Mutating an antibody Fv against a Geodermatophilus zinc-finger

Target, a zinc-finger from Geodermatophilus: MSAPTVAATVVAARSRAHGPTTALWHAVSLHRPTAEVDGACELTLCGSLARIDVDQPWPTPARDVCPACVVLTR

Starting Fv, with heavy (H:) and light (L:) chains each numbered sequentially: VH: QVQLKESGPGLVAPSQSLSITCTVSGFSITYYAVNWVRQPPGKGLEWLGMIEFDGRTNYNSALKSRLSISKDNSKSQVFLKMNSLHTDDTARYYCARGSSEGMDYWGQGTTLTVSS VL: DIQMTQSPASLSASVGETVTITCRASGNINKQLAWYQQKQGKSPQLLVYYASKLADGVPSRFSGSGSGTQYSLKINSLQPEDFGSYYCQHYYSYPLTFGGGTKLEIK

Here is the predicted structure of the unmutated complex.
């Protein structure tokens, strides 16, 4: 999966910090309308859990971005 | 082709440690998480833990004091270590790639027998 | 931790029948649920993700449904290759837990 199809909606999601590592912004293929997002975590393209933020665009201008998700969405 | 293959010792005595290696090809473990799952003979699947693209780990709560997952990105290998083995740890051990669709590719599994 | 209660534990059915397998989560998992099929002697394979989305190559006779704490896998018009074990798994939060499994046997 090097990039989502035209039908997919990709949104940003925030991981939690874990030990010495900082939280990162990840990409999620959204399976529901953004109005139905309820703050639950979803699986990111790289297979981790992160919380969707419908107000954060993907690609995100933020610095702390998951490089795996960048590669998987290009 | 995405492939995962587990290799381990086969037979181990109780109280010893287990090391199993998952060797992958067709994808990079710097882009995808890898999960570990076991299945005792005739029983169901039990998630053990996973390692994320950057080395973060998450573990089964009941087992986390005995588990360690690590990886070597340059060798495309993920390692499962489990200490203080019991006969109840006898199972087939699988590694599986994690993606947005869940565990989409699985290895064939390797059998561990814990017996005195 | 969220526990998955899967039922039935075993089920006998004939080719051509329709069967339903259920999973109940101990808390809301918001459709973050996958179904896996494991044929005798083989590794598990992903069938369904996000409660109702079929994985690539999965026949349309499989369908998943549910929300909140209640989820089902339905198999219409059973084929000989469908016999084996089925597992649900949530991925709402860590740890990711499986249901106890359902063994589907030929009658």
């Amino acid at each position: 999966m090097s990039a989502p199809t035209v039908a997919a909606t990709v949104v940003a999601a925030r991981s939690r910090a874990h030990g010495p590592t900082t939280a990162l912004w990840h990409a999620v293929s959204l399976h529901r309308p953004t109005a139905e997002v309820d703050g639950a975590c979803e699986l990111t393209l790289c297979g981790s859990l992160a919380r969707i933020d419908v107000d954060q665009p993907w690609p995100t201008p933020a610095r702390d971005v998951c490089p795996a998700c960048v590669v998987l969405t290009r | 082709q995405v492939q995962l293959k587990e290799s381990g010792p086969g037979l181990v005595a109780p109280s010893q440690s287990l090391s199993i290696t998952c060797t992958v090809s067709g994808f990079s473990i710097t882009y995808y998480a890898v999960n570990w799952v076991r299945q005792p003979p005739g029983k169901g699947l039990e998630w053990l833990g996973m390692i994320e693209f950057d080395g973060r780990t998450n573990y089964n709560s009941a087992l986390k004091s005995r588990l360690s997952i690590s990886k070597d990105n340059s060798k495309s290998q993920v390692f499962l270590k489990m200490n203080s083995l019991h006969t109840d740890d006898t199972a087939r051990y699988y590694c599986a790639r994690g993606s947005s669709e869940g565990m989409d590719y699985w290895g064939q599994g390797t059998t561990l027998t814990v017996s005195s | 931790d969220i526990q998955m209660t899967q039922s039935p534990a075993s089920l006998s059915a004939s080719v051509g029948e329709t069967v339903t397998i259920t999973c109940r989560a101990s808390g809301n998992i918001n459709k973050q649920l996958a179904w896996y099929q494991q044929k005798q002697g083989k590794s598990p394979q992903l069938l369904v993700y996000y409660a109702s989305k079929l994985a690539d190559g999965v026949p349309s006779r499989f369908s998943g449904s549910g929300s909140g704490t209640q989820y089902s896998l339905k198999i219409n018009s059973l084929q000989p290759e469908d016999f084996g074990s089925y597992y649900c798994q949530h991925y709402y939060s860590y740890p990711l837990t499986f249901g106890g499994g359902t063994k589907l046997e030929i009658k």

All structures, and all gains, losses and ties reported here, were computed rather than measured.

The first candidate changed H:Tyr31 to Phe in CDR-H1 and L:Tyr94 to Thr in CDR-L3, and was predicted to bind far more loosely than its parent, the starting Fv. H:Tyr31 had rested against the target's helical Ala68 and Val71 (target residues carry no prefix), while L:Tyr94 had touched Leu49 and hydrogen-bonded to its backbone. The candidate could not be placed reliably, so the damage could not be traced to either mutation.

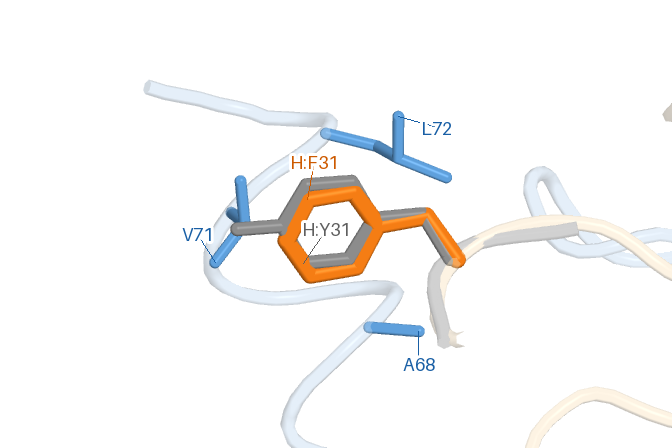
H:Tyr31 to Phe beside Ala68, Val71 and Leu72, with the old side chain gray, the new one orange and target residues blue. In every panel, a dashed line is a polar contact in that particular model; the text counts only contacts that most of the models share.

After L:Lys31 to Tyr in CDR-L1, the binder showed a predicted gain in affinity. The lysine had made no lasting contact, whereas the tyrosine lay against Arg32, plausibly because an aromatic ring suits an arginine better than another positive charge does. L:Tyr50 also gained packing and a hydrogen bond with Glu42, although L:Tyr49 left His31. This candidate became the parent.

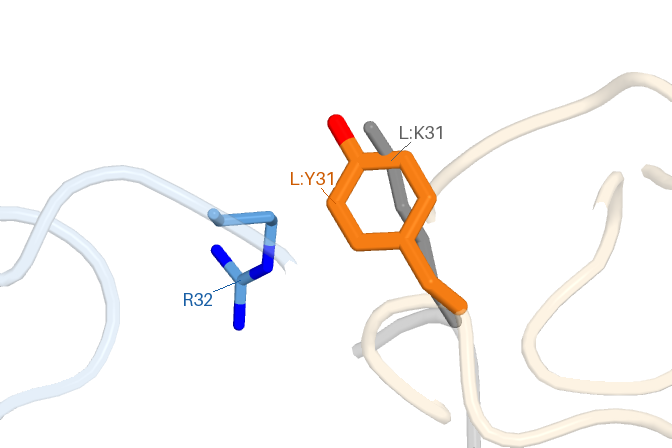
L:Lys31 to Tyr beside the target's Arg32.

For H:Ser100 to Asn in CDR-H3, predicted affinity was severely compromised. Serine had touched Leu45 and formed a backbone-to-backbone hydrogen bond with Thr44. Asparagine kept these and added hydrogen bonds to the backbones of Ser29 and Leu43. The contacts did not explain the loss, a reminder that extra hydrogen bonds need not help.

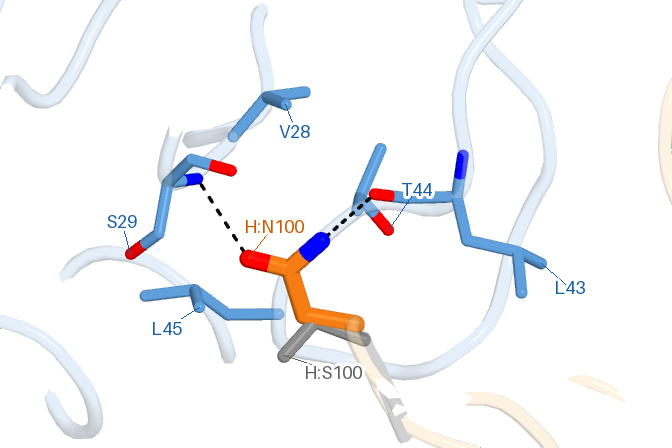
H:Ser100 to Asn near the target's Ser29, Leu43, Thr44 and Leu45.

With H:Tyr31 to Ser and, in CDR-L3, L:Tyr92 to Phe, modelled binding was much worse, and no dependable pose emerged. H:Tyr31 had covered Ala68, Val71 and Leu72, while L:Tyr92 had only brushed Cys41 and Leu49. Stripping the ring from that nonpolar patch was the likelier cause, though it was not tested alone.

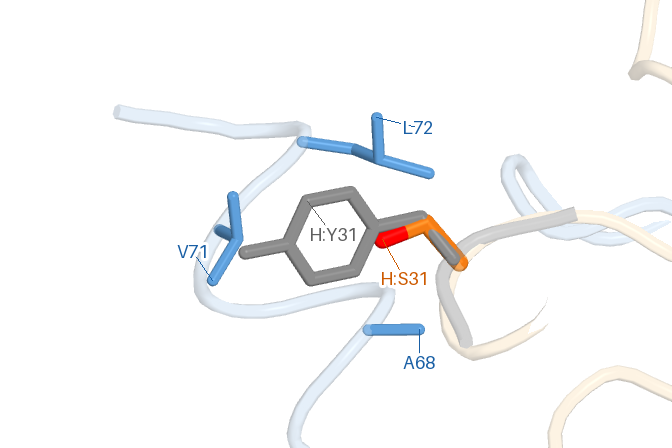
H:Tyr31 to Ser, overlaid on the parent's pose, with the target's Ala68, Val71 and Leu72.

The next candidate combined H:Tyr32 to Asp (CDR-H1), H:Phe53 to Ser and H:Thr57 to Pro (CDR-H2), and L:Gln32 to Leu (CDR-L1). Its predicted hold was far looser, and its placement uncertain. H:Tyr32 had met Leu72, and H:Phe53 had nestled among Leu24, Cys66, Pro67 and Ala68, greasy surfaces that small polar residues would probably cover poorly. Leucine also could not replace L:Gln32's hydrogen bond to the Cys41 backbone.

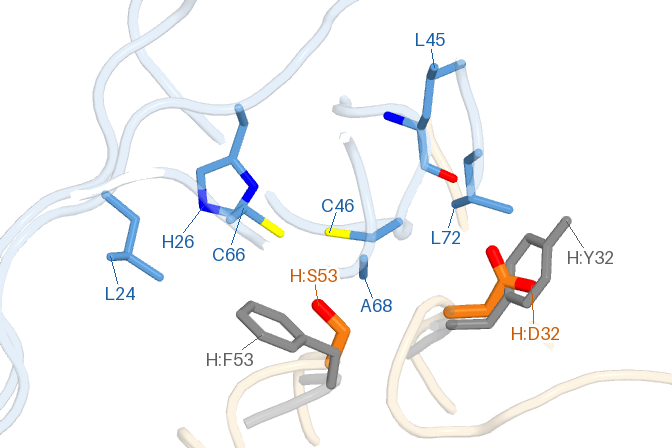
H:Phe53 to Ser and H:Tyr32 to Asp, overlaid on the parent's pose, near the target's Leu24, Cys66, Ala68 and Leu72.

The binder with H:Thr30 to Ile (CDR-H1), H:Thr57 to Ile, H:Ser99 to Asn (CDR-H3) and L:Tyr31 to Asn was a weaker predicted hit than the parent. The heavy-chain positions only grazed the target, before and after. L:Asn31 gave up the tyrosine's contact with Arg32, which may have accounted for the decline.

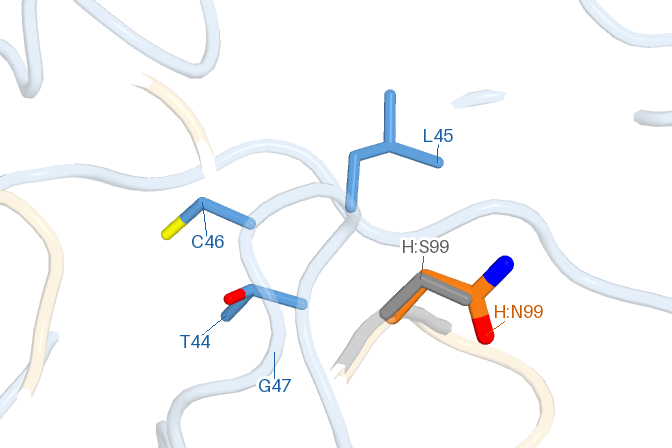
H:Ser99 to Asn near the target's Thr44, Leu45, Cys46 and Gly47.

Changing L:Gln32 to Asn and, in CDR-L3, L:Tyr91 to Leu gave a candidate predicted to bind more tightly. Leucine kept the tyrosine's contact with Leu43, a natural pairing of aliphatic side chains. The shorter asparagine only skimmed Cys41 and Glu42, where glutamine had made firmer contact. No new interaction explained the gain, and both mutations were carried forward.

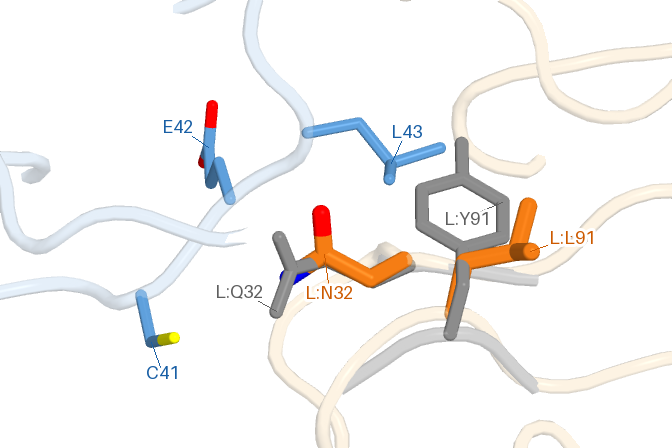
L:Gln32 to Asn and L:Tyr91 to Leu beside the target's Cys41, Glu42 and Leu43.

After L:Tyr31 to Phe and, in CDR-L2, L:Tyr50 to Glu, the binder showed a large computed loss in affinity. Phenylalanine still lay against Arg32. L:Tyr50 had spanned His31, Arg32 and Glu42, hydrogen-bonding to the latter pair, but glutamate engaged only His31 and brought a negative charge close to Glu42. Lost coverage and repulsion were the probable causes.

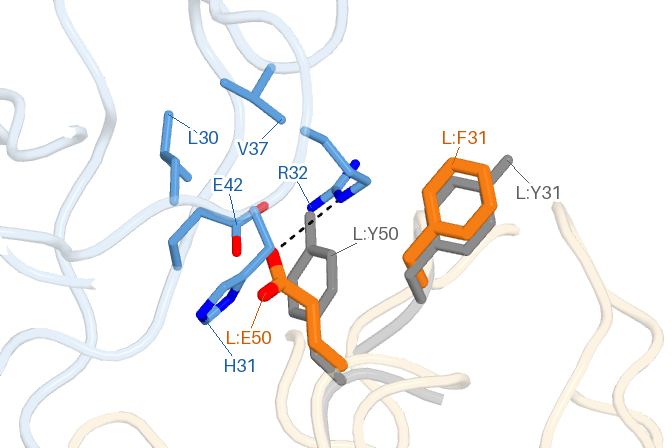
L:Tyr50 to Glu and L:Tyr31 to Phe near the target's His31, Arg32 and Glu42.

For H:Phe53 to Glu with H:Gly98 to Asn in CDR-H3, predicted affinity was reduced. Glutamate touched Cys46 and Cys66 but abandoned Leu24, Pro67 and Ala68, as might be expected of a charge on a nonpolar surface. Asparagine added a hydrogen bond to the Gly47 backbone, yet H:Ala33 lost its contact with Gly47 and L:Tyr94 its bond to Leu49.

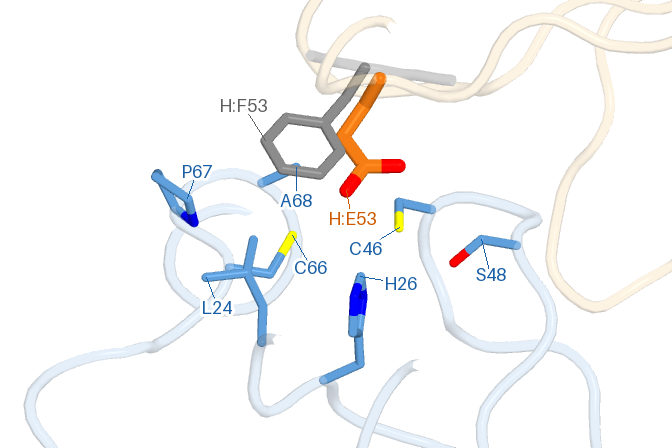
H:Phe53 to Glu among the target's Leu24, Cys46, Cys66, Pro67 and Ala68.

With H:Asp54 to Asn and H:Arg56 to Ile (CDR-H2), H:Glu101 to Lys (CDR-H3) and L:Tyr92 to Asn, modelled binding was better. Isoleucine stayed against the loop residues His18 and Thr21 while giving up arginine's hydrogen bond to the Arg16 backbone. The other positions made slight contact or none. Cheaper burial of a nonpolar side chain may have helped, but no mutation could be credited alone. All four entered the parent.

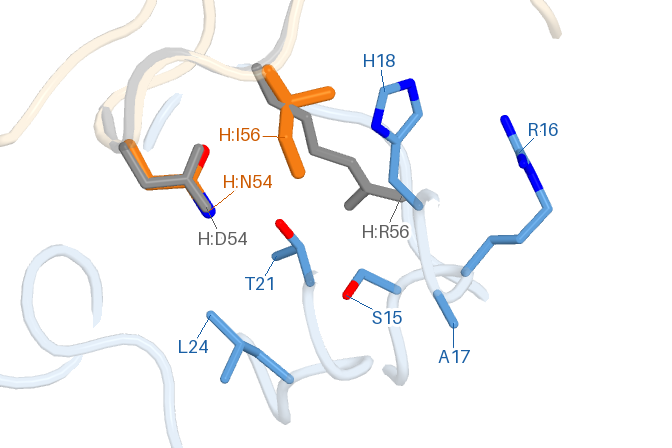
H:Arg56 to Ile and H:Asp54 to Asn near the target's Arg16, His18, Thr21 and Leu24.

Another candidate carried H:Thr30 to Ile, H:Glu52 to Leu (CDR-H2), L:Tyr50 to Gln and L:Leu96 to Trp (CDR-L3). Its computed hold was much looser. Glutamine kept His31 and bonded to Ser29 but released Arg32 and Glu42. H:Leu52 met Gly47 in place of Ser48, and tryptophan reached Leu43, while L:Tyr94 lost its hydrogen bond to Leu49. The new contacts apparently did not repay the losses.

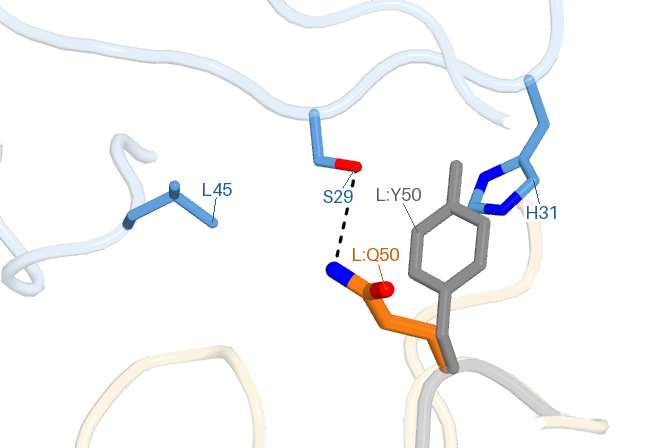
L:Tyr50 to Gln, with the parent overlaid on the new pose, near the target's Ser29, His31 and Leu45.

The binder with H:Tyr31 to Glu, L:Asn32 to Asp, L:Tyr50 to Phe and L:Leu54 to Arg (CDR-L2) was a far weaker predicted hit. H:Glu31 retained only Val71 of the helical patch. L:Asn32 had hydrogen-bonded to the Cys41 backbone in this parent, but aspartate lost that bond and set like charge near Glu42. L:Phe50, lacking a hydroxyl, could not bond to Arg32 or Glu42. Any of these might have contributed, while L:Arg54 stayed clear of the target.

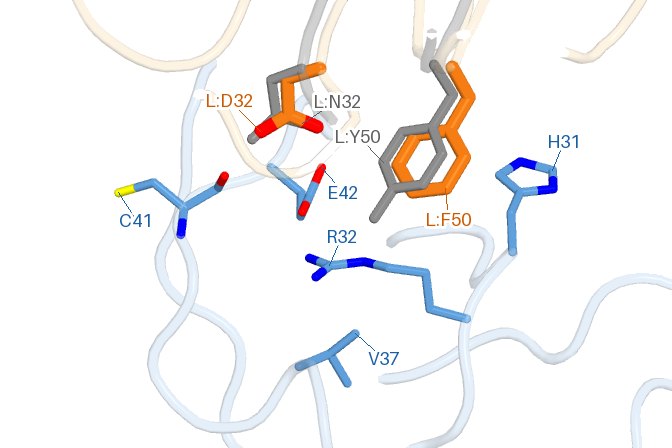
L:Tyr50 to Phe and L:Asn32 to Asp near the target's His31, Arg32, Cys41 and Glu42.

Changing H:Asn54 to Thr and L:Leu96 to Pro gave a candidate predicted to bind far more loosely. Only faint contacts, with Thr21 and Leu49 respectively, disappeared, too little to explain the drop. Proline or the branched threonine may instead have disturbed the shape of its loop.

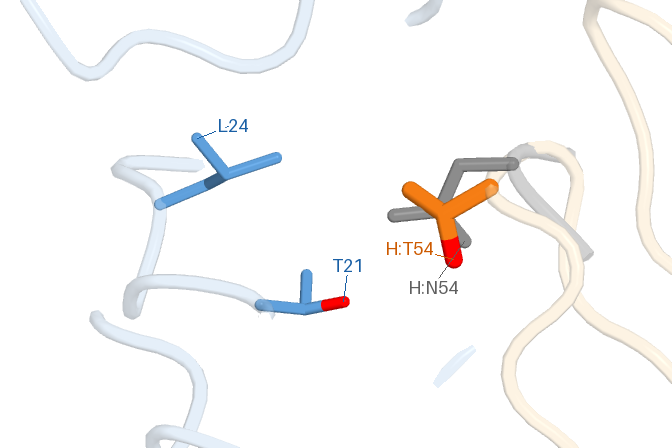
H:Asn54 to Thr near the target's Thr21 and Leu24.

After H:Phe53 to Tyr and H:Ile56 to Ser, the binder showed a predicted loss in affinity. Tyrosine kept Cys66, Pro67 and Ala68 but lost Leu24, and serine scarcely reached His18 and Thr21. Both mutations added a hydroxyl and thinned the packing, which suggested that CDR-H2 was better served by nonpolar side chains here.

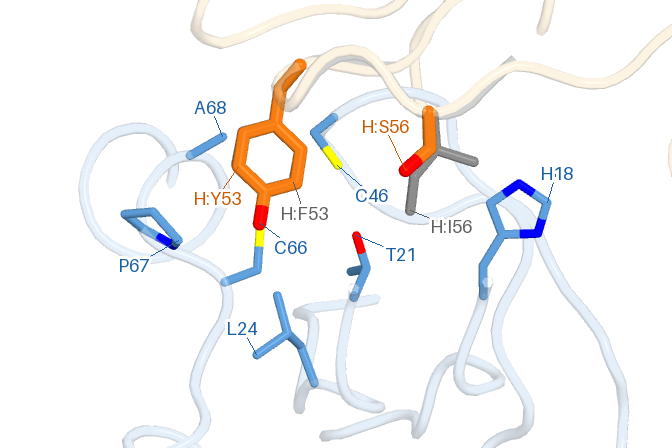
H:Phe53 to Tyr and H:Ile56 to Ser near the target's His18, Thr21, Leu24, Cys66, Pro67 and Ala68.

For H:Thr57 to Leu, predicted affinity was essentially unaltered. Either residue merely brushed His18, so the added hydrophobic bulk probably had little to bury against. The parent kept its threonine.

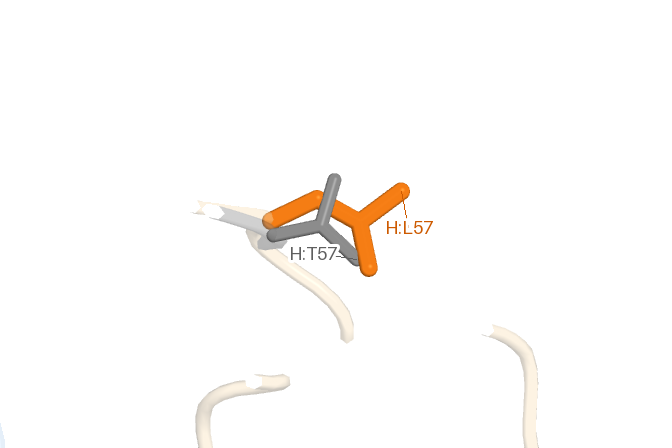
H:Thr57 to Leu, with no target residue near enough to be drawn.

With L:Tyr50 to Gln alone, modelled binding was worse. Glutamine touched and hydrogen-bonded to His31 but lost Arg32 and Glu42, and L:Lys53 slipped off His31. L:Asn30 gained a bond to Arg32, apparently without compensating. This isolated mutation supported the value of a tyrosine bridging those target residues.

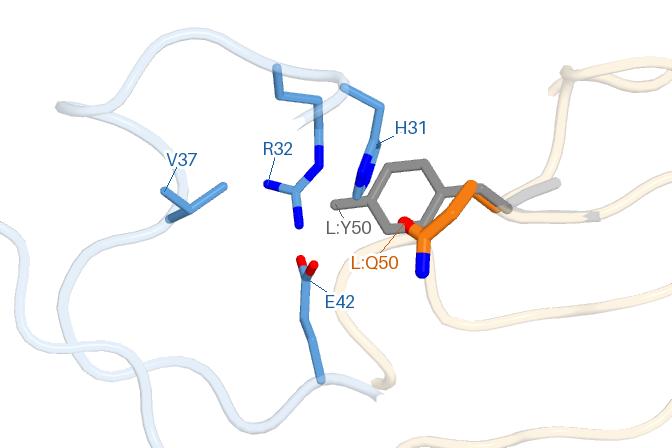
L:Tyr50 to Gln near the target's His31, Arg32 and Glu42.

A further candidate paired H:Gly98 to Tyr with L:Tyr31 to Leu, and its predicted hold was far looser. Where glycine had hardly touched the target, tyrosine pressed against Leu43, Cys46 and Gly47 and bonded to the Thr44 backbone. However, H:Ser100 lost its own Thr44 bond, H:Ala33 left Gly47 and H:Tyr31 left Leu72, suggesting that the ring wedged its neighbours away. Leucine also made only glancing contact with Arg32.

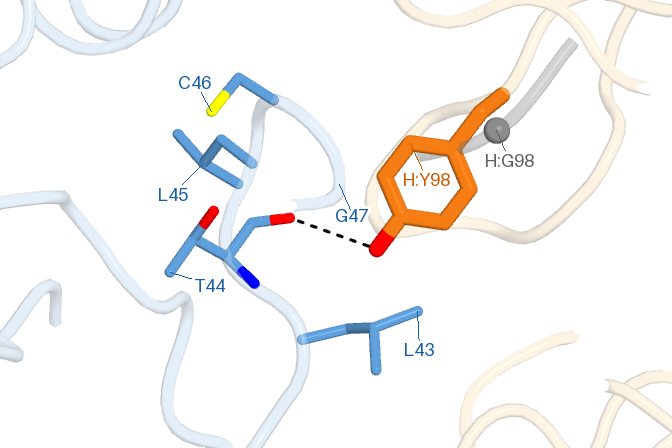
H:Gly98 to Tyr beside the target's Leu43, Thr44, Leu45, Cys46 and Gly47.

The binder with H:Thr30 to Glu, H:Phe53 to Tyr, L:Lys53 to Arg (CDR-L2) and L:Leu54 to Ser was a weaker predicted hit. Arginine added a hydrogen bond to the His31 backbone, and contacts at H:Glu30 and L:Ser54 remained marginal or absent. H:Tyr53 again lost Leu24, a plausible but unisolated cause.

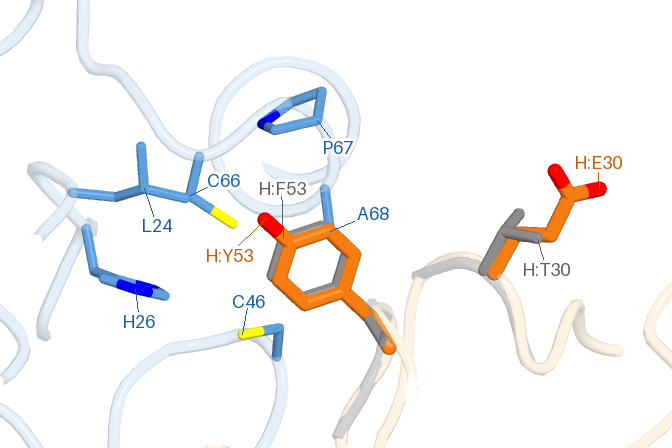
H:Phe53 to Tyr and H:Thr30 to Glu near the target's Leu24, Cys66, Pro67 and Ala68.

The best design overall carried H:Asp54 to Asn, H:Arg56 to Ile, H:Glu101 to Lys, L:Lys31 to Tyr, L:Gln32 to Asn, L:Tyr91 to Leu and L:Tyr92 to Asn. It had a confidently modelled interface and was predicted to bind far better than the starting Fv.

Final sequence: VH: QVQLKESGPGLVAPSQSLSITCTVSGFSITYYAVNWVRQPPGKGLEWLGMIEFNGITNYNSALKSRLSISKDNSKSQVFLKMNSLHTDDTARYYCARGSSKGMDYWGQGTTLTVSS VL: DIQMTQSPASLSASVGETVTITCRASGNINYNLAWYQQKQGKSPQLLVYYASKLADGVPSRFSGSGSGTQYSLKINSLQPEDFGSYYCQHLNSYPLTFGGGTKLEIK

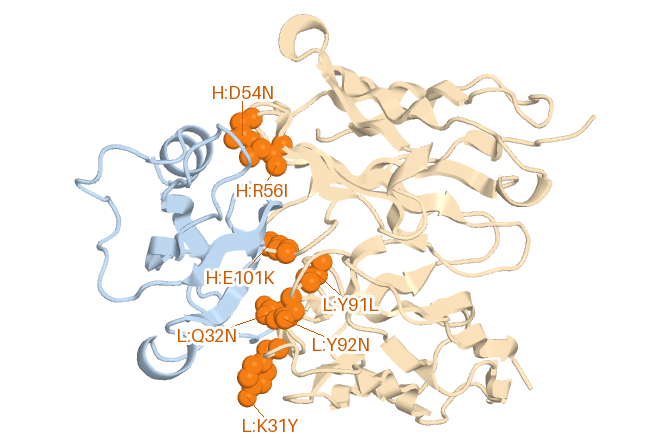
The final complex, with the target pale blue, the binder pale orange and side chains that differ from the start as orange spheres.

On the heavy chain, the predictions favored aromatic cover for the target's nonpolar surface, with H:Tyr31 and H:Tyr32 against the Ala68, Val71 and Leu72 patch and H:Phe53 between Leu24 and Cys66 to Ala68. Nonpolar H:Ile56 suited His18 and Thr21. The small H:Ala33 and H:Ser100 made backbone bonds to Cys46 and Thr44, and keeping H:Gly98 seemed to leave room for that close approach.

On the light chain, they favored L:Tyr31 against Arg32 and L:Tyr50 across His31, Arg32 and Glu42, with its hydroxyl available for bonding. Neutral L:Asn32 met the Cys41 backbone, L:Leu91 met Leu43, and L:Tyr94 held Leu49.

The predictions disfavored acidic residues near Glu42, polar replacements for the interface rings, extra bulk at H:Gly98 or H:Ser100, and the candidates that introduced proline. Many of these preferences came from combined mutations and remained inferences, but preserving the existing fit generally fared better than adding contacts at its expense.